Interviewer: The target is the CENP-V/GFA domain-containing protein from Azospirillum: MSDGGVLVGGVLAGGCLCGALGYTVTERPMGVVNCHCGQCRRFHGHFGAYITVPRTAVAVSDAEGTLSWYRSSAKAQRGFCARCGSSLFWNGDGSNLFDVAAGSLDQPTGLATLRHIHVADKADYYTIDDGLERFPQGAPEPP

The starting binder is: GEEADREYLEEYLSEMMRNDPQYPMLISEGEVEDFVENLSGDELQEFVDAIENGEDILELLWRKRAAQ

Designer: Every structure and change in binding here is predicted, not measured.

Interviewer: Binder Glu31 forms a salt bridge with target Arg115. Is the E31V mutant likely to gain or lose affinity?

Designer: It is predicted to lose a great deal, and no reliable bound arrangement emerges. Valine cannot pair with arginine's positive charge, so the bridge is probably an anchor.

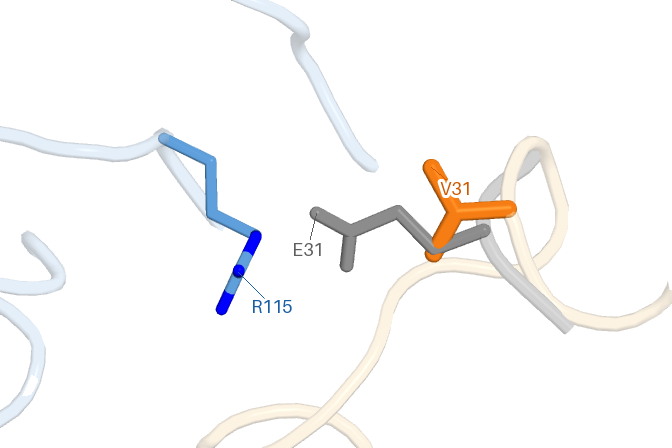
E31V beside target Arg115, with the old side chain gray, the new one orange and the target blue. In every panel, a dashed line is a polar contact in that particular model; a bond that most other predictions lack is treated as absent in the text.

Interviewer: Leu58, in binder helix 5, rests against target Leu97. Does L58K leave binding better or worse than in the parent sequence?

Designer: Better, by prediction, so this becomes the parent sequence. Lys58 still meets Leu97, plausibly through its hydrocarbon stem, and binder Glu29 now reaches target Phe135. That added contact may help.

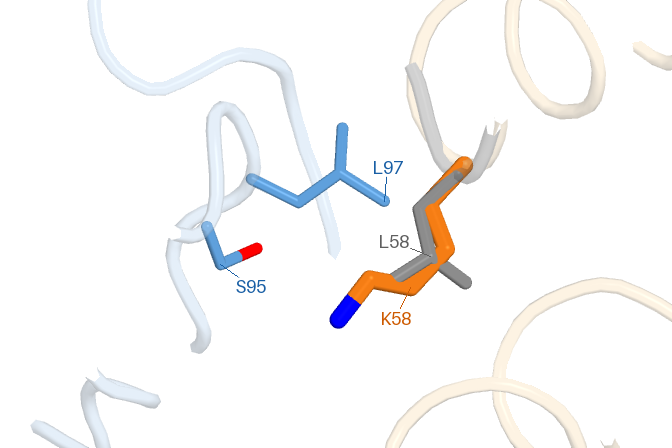
L58K with target Ser95 and Leu97.

Interviewer: Pro24, in binder helix 2, touches target Ile117 and hydrogen-bonds through its backbone to target Arg115. How does P24S fare?

Designer: It fares worse in the model. Ser24 keeps the backbone bond but leaves Ile117. Binder Pro21 and Gln22 also lose target Trp90, and binder Glu29 loses target Phe135. In this sequence, proline may help seat the helix.

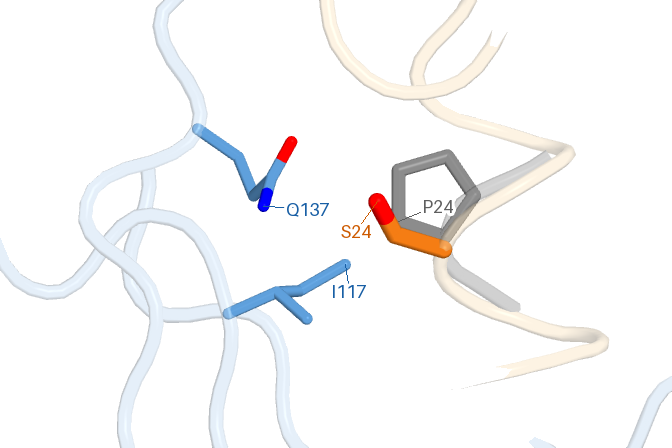
P24S with target Ile117 and Gln137.

Interviewer: In the binder, loop residue Asp20 has no steady partner, Leu26 contacts target Thr52 and Leu97, and Arg63 pairs with target Glu27. What is the effect of D20L, L26I and R63F together?

Designer: Negative, as computed. Leu20 grazes target Ala139, Ile26 keeps only Leu97, and Phe63 trades the salt bridge for contact with target Pro54. Lost charge pairing and a poorer fit at 26 could both contribute.

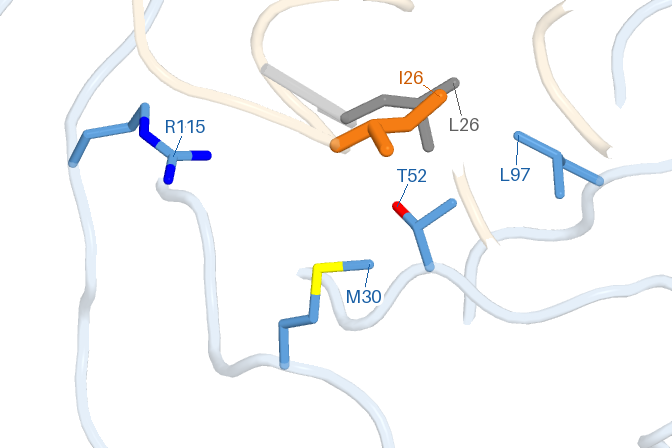
L26I with target Met30, Thr52, Leu97 and Arg115.

Interviewer: Binder Glu15 has no stable contact. Ser28, in a binder loop, lies against target Arg115 and Phe135 and hydrogen-bonds to target Glu133, which binder Gly30 only brushes. With E15Y, S28G and G30S, does the binder hold on as well?

Designer: Yes, and it is predicted to hold better, so all three carry forward. Tyr15 finds no steady partner and Gly28 makes only faint contact, but the binder backbone at Glu29 and Ser30 now bonds to Glu133. Glycine may let the loop settle differently, though no mutation is isolated.

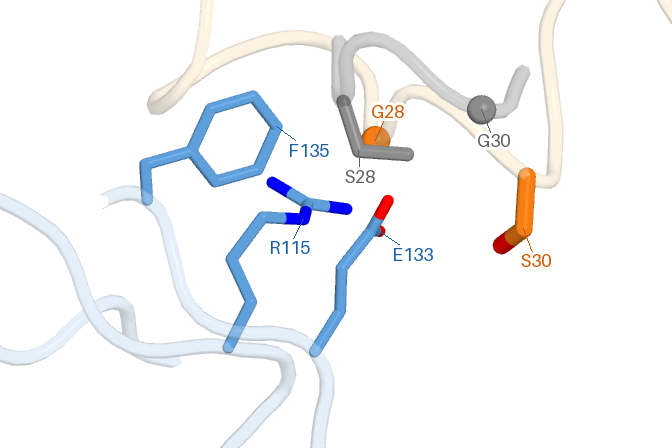
S28G and G30S with target Arg115, Glu133 and Phe135.

Interviewer: Binder Pro21 sits against target His118, while binder Gly28 skims target Arg115, Glu133 and Phe135. True or false: the P21S, G28M mutant binds about as well as the parent sequence.

Designer: False; modelled binding is far worse. Ser21 has no lasting contact. Met28 presses against all three neighbors, yet binder Glu29 loses its bond to Glu133, and binder Met17 and Pro24 leave Phe135. Bulk at 28 may displace them, although Ser21 could share the blame.

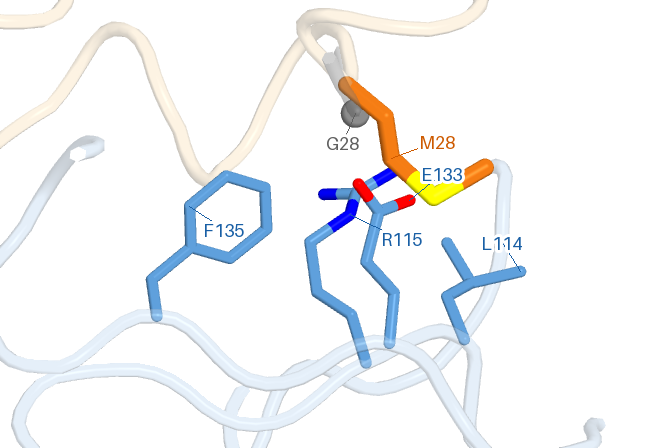
G28M with target Leu114, Arg115, Glu133 and Phe135.

Interviewer: Binder Pro21 contacts target His118, and binder Arg65 touches target Met30 near the like-charged target Arg115. Is P21V with R65H likely to gain or lose affinity?

Designer: Likely neither; predicted affinity holds, and the parent sequence stays. Val21 only brushes target Ile117, His118 and Gln137, while His65 keeps Met30 without the repulsion. Small gains and losses may cancel.

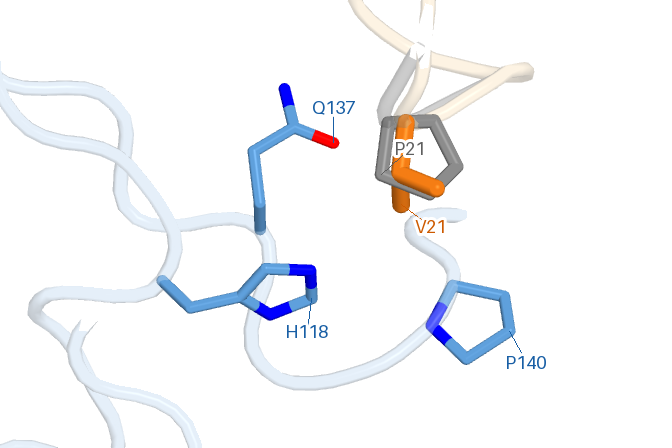
P21V with target His118, Gln137 and Pro140.

Interviewer: Binder Glu29 touches target Phe135 and has a backbone bond to target Glu133. Does E29Q, with P21Q at the contact with target His118, leave binding better or worse?

Designer: Neither; computed binding looks about equal, and the pair is not kept. Gln21 lightly touches His118 and target Gly138 and Ala139. Gln29 loses Phe135 but keeps the backbone bond, which presumably needs no side-chain charge.

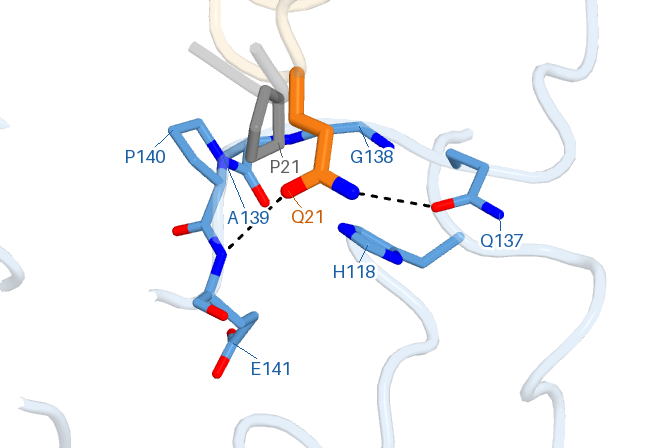
P21Q with target His118, Gln137, Gly138 and Ala139.

Interviewer: Binder Tyr15 has no steady partner, Met17 lies on target Phe135, and Glu31 pairs with target Arg115. How does a mutant with Y15S, M17V and E31R fare?

Designer: Far worse, by prediction. Neither Ser15 nor Val17 holds a contact, and Arg31 pairs with target Glu133 instead. Reversing the charge beside Arg115 and shortening the side chain that reaches Phe135 are both plausible costs.

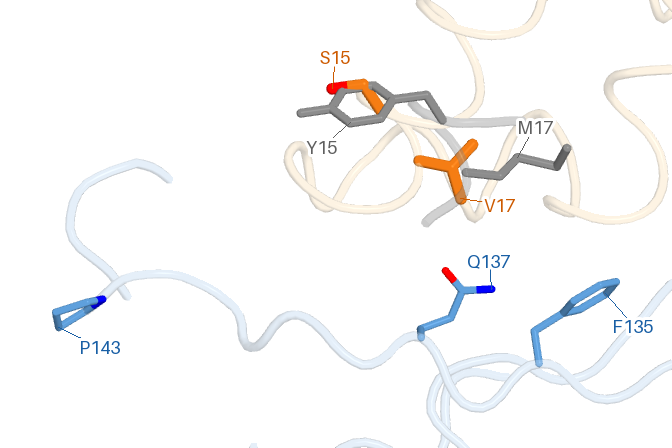
M17V and Y15S with target Phe135, Gln137 and Pro143.

Interviewer: Arg18, in binder helix 1, just reaches target Pro140. What is the effect of R18Y?

Designer: Neutral, in the model, so the parent sequence stands. Tyr18 settles against target Gln137 and binder Gln22 bonds to target Ser95, but binder Glu29 nears the like-charged target Glu133, perhaps offsetting those gains.

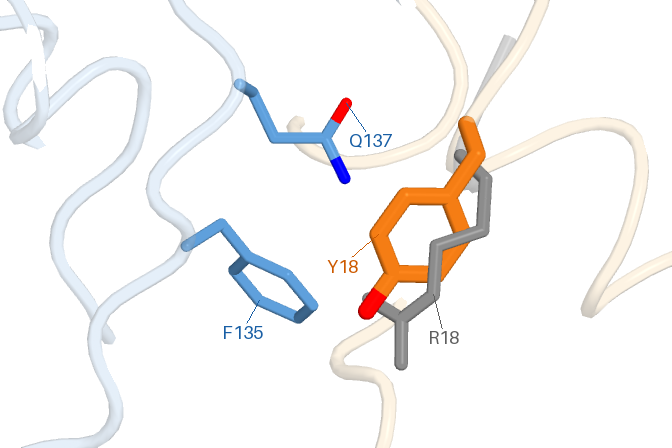
R18Y with target Phe135 and Gln137.

Interviewer: Binder Glu31 bridges to target Arg115, while binder Glu59 hydrogen-bonds to target Asn96 and touches target Leu97. Does the E31L, E59A mutant hold on as well as before?

Designer: No, it is predicted to hold far less well, with no dependable placement on the target. That echoes E31V, suggesting that a hydrophobic side chain cannot replace the charge. The share due to E59A is unknown.

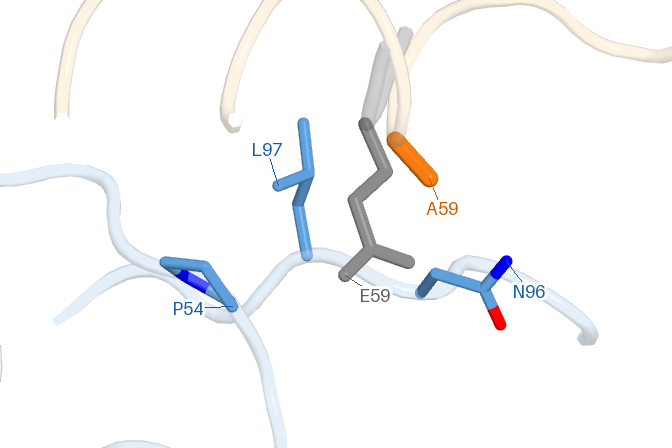
E59A, overlaid on the earlier design's pose, with target Pro54, Asn96 and Leu97.

Interviewer: Binder Leu26 nestles against target Thr52 and Leu97, and binder Arg65 touches target Met30 near target Arg115. True or false: L26Q with R65W leaves binding about equal.

Designer: False; predicted binding is far worse, and the complex is too uncertain to show contacts. Polar glutamine may suit that greasy patch poorly, or tryptophan may be too bulky.

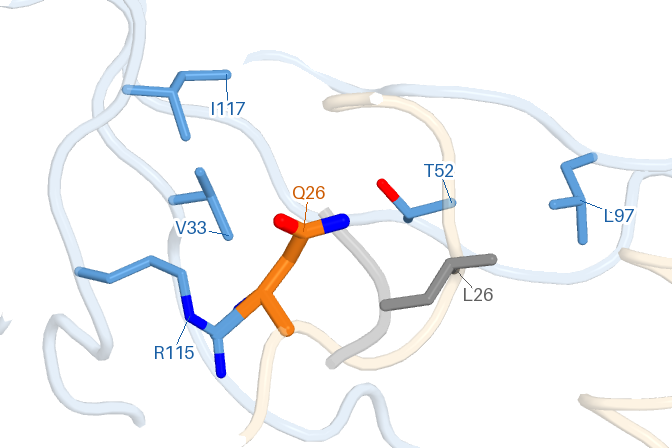
L26Q with target Val33, Thr52, Leu97, Arg115 and Ile117.

Interviewer: Binder Arg18 grazes target Pro140, and binder Gln22 leans on target Trp90. Is R18Y with Q22E likely to gain or lose affinity?

Designer: It is expected to gain, and becomes the parent sequence. Tyr18 lies against target Phe135 and Pro140, natural partners for an aromatic ring, while Glu22 keeps Trp90. Since R18Y alone is neutral, Q22E appears to matter, by itself or together with tyrosine. Its own contacts do not explain why.

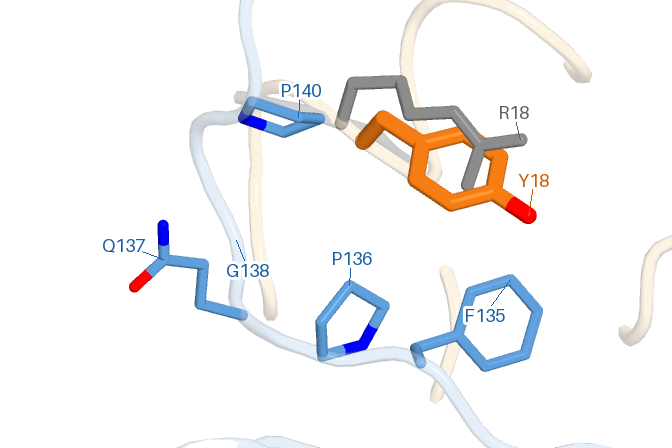
R18Y with target Phe135, Pro136, Gln137, Gly138 and Pro140.

Interviewer: Binder Glu29 bonds through its backbone to target Glu133, and binder Glu31 pairs with target Arg115. Do E29K and E31L leave binding better or worse?

Designer: Far worse, as modelled, with no convincing bound structure. Lys29 cannot be judged separately, but each mutant lacking Glu31 suffers badly, which points to the missing salt bridge.

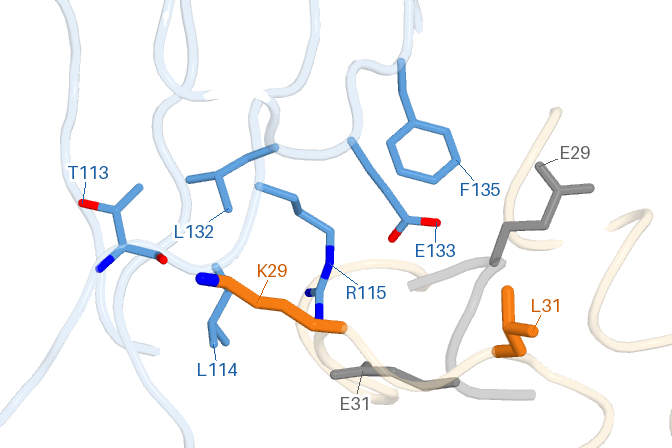
E29K and E31L, overlaid on the earlier design's pose, with target Arg115, Glu133 and Phe135.

Interviewer: Binder Met17 and Tyr18 both cover target Phe135, and Tyr18 also meets target Pro140. How does M17A with Y18E fare?

Designer: It is predicted to fare far worse. Ala17 scarcely reaches Phe135, and Glu18 only brushes target Gln137. Together they probably strip away useful hydrophobic packing.

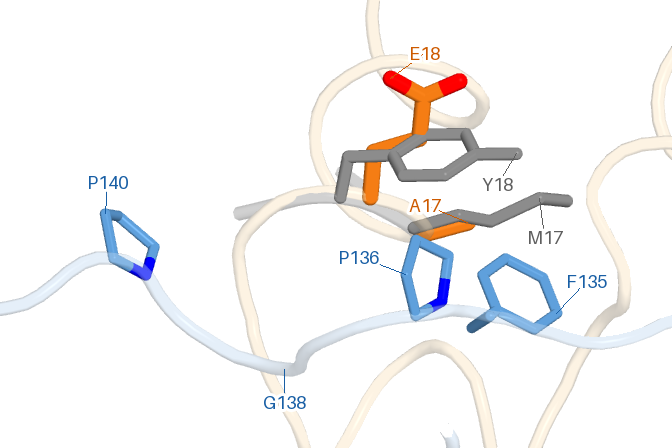
Y18E and M17A with target Phe135, Pro136, Gly138 and Pro140.

Interviewer: Binder Pro21 now only skims target Ile117 and His118. Binder Pro24 contacts target Ile117 and Phe135, with a backbone bond to target Arg115. What is the effect of P21S plus P24S?

Designer: Positive, by prediction, and both join the parent sequence. Ser21 hydrogen-bonds to His118, and Ser24 to target Gln137 while keeping Arg115 and Phe135. Binder Met17 and Met25 gain backbone bonds to Gln137 and Arg115, respectively. P24S alone and P21S with G28M lose ground in earlier backgrounds, so this polar network may need both serines, the intervening mutations, or all of them.

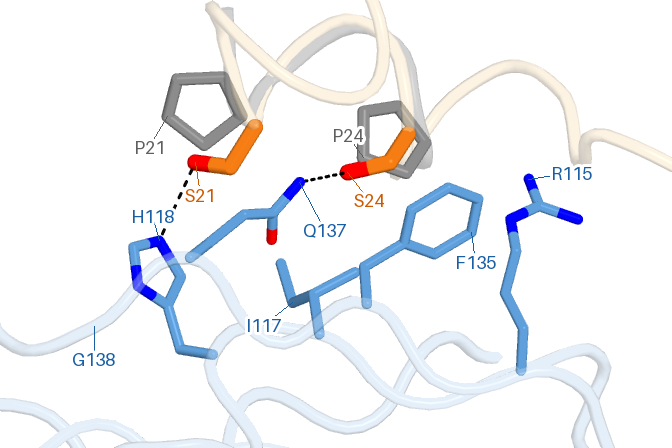
P24S and P21S with target Arg115, Ile117, His118, Phe135 and Gln137.

Interviewer: Binder Ser30 bonds to target Glu133 through both backbone and side chain, and binder Arg65 sits near target Arg115. Does the S30W, R65L mutant hold on as well?

Designer: No, it holds less well in the model. Trp30 lies against target Leu132 and Glu133, keeping only the backbone bond, and Leu65 meets target Met30. Binder Ser21 and Glu59 lose their bonds to target His118 and Asn96. The lost hydrogen bonds may outweigh the added packing and relieved repulsion.

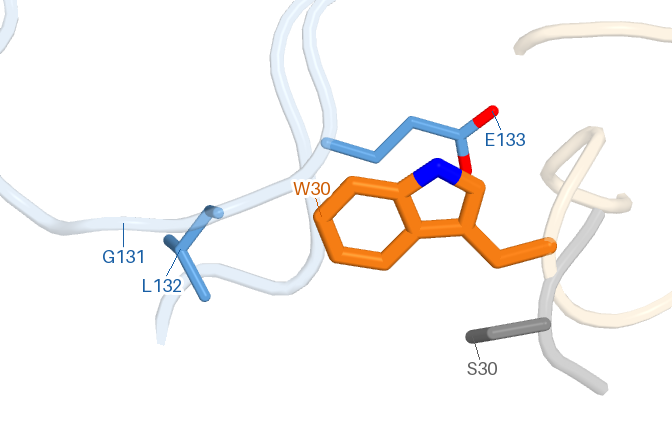
S30W with target Gly131, Leu132 and Glu133.

Interviewer: Which design comes out best overall?

Designer: The one carrying E15Y, R18Y, P21S, Q22E, P24S, S28G, G30S and L58K. Its interface is confidently modelled, and it is predicted to bind far better than the start: GEEADREYLEEYLSYMMYNDSEYSMLIGESEVEDFVENLSGDELQEFVDAIENGEDIKELLWRKRAAQ

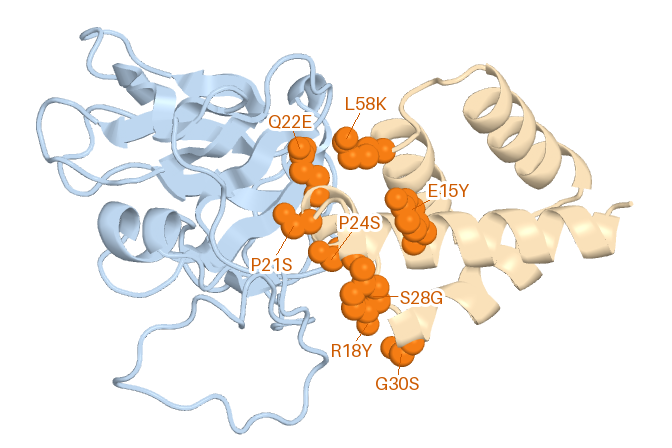
The whole final complex, with the target pale blue, the binder pale orange and side chains that differ from the start as orange spheres.

Interviewer: What does this target want from a binder?

Designer: The predictions most consistently favor glutamate at binder position 31, facing target Arg115. They also favor large, mostly nonpolar side chains at 17 and 18 over target Phe135, and leucine at 26 against target Thr52 and Leu97. Small residues suit the stretch around them: serines at 21, 24 and 30 for target His118, Gln137 and Glu133, and glycine at 28. Most of that evidence comes from combined mutations. Lysine is preferred to leucine at 58, and glutamate to glutamine at 22 alongside Tyr18.

Binder Met25, against target Val33, Tyr50 and Ile117, and binder Trp62, along the target strand around Thr52, also look central, though no mutant tests them. On the same helix as Trp62, Glu59 and Arg63 supply polar partners for target Asn96 and Glu27.

The predictions disfavor hydrophobic or positive residues at 31, along with combinations that trim 17 and 18, make 26 polar, or add bulk at 28 or 30. Extra packing seems a poor trade when it disrupts the hydrogen bonds around it.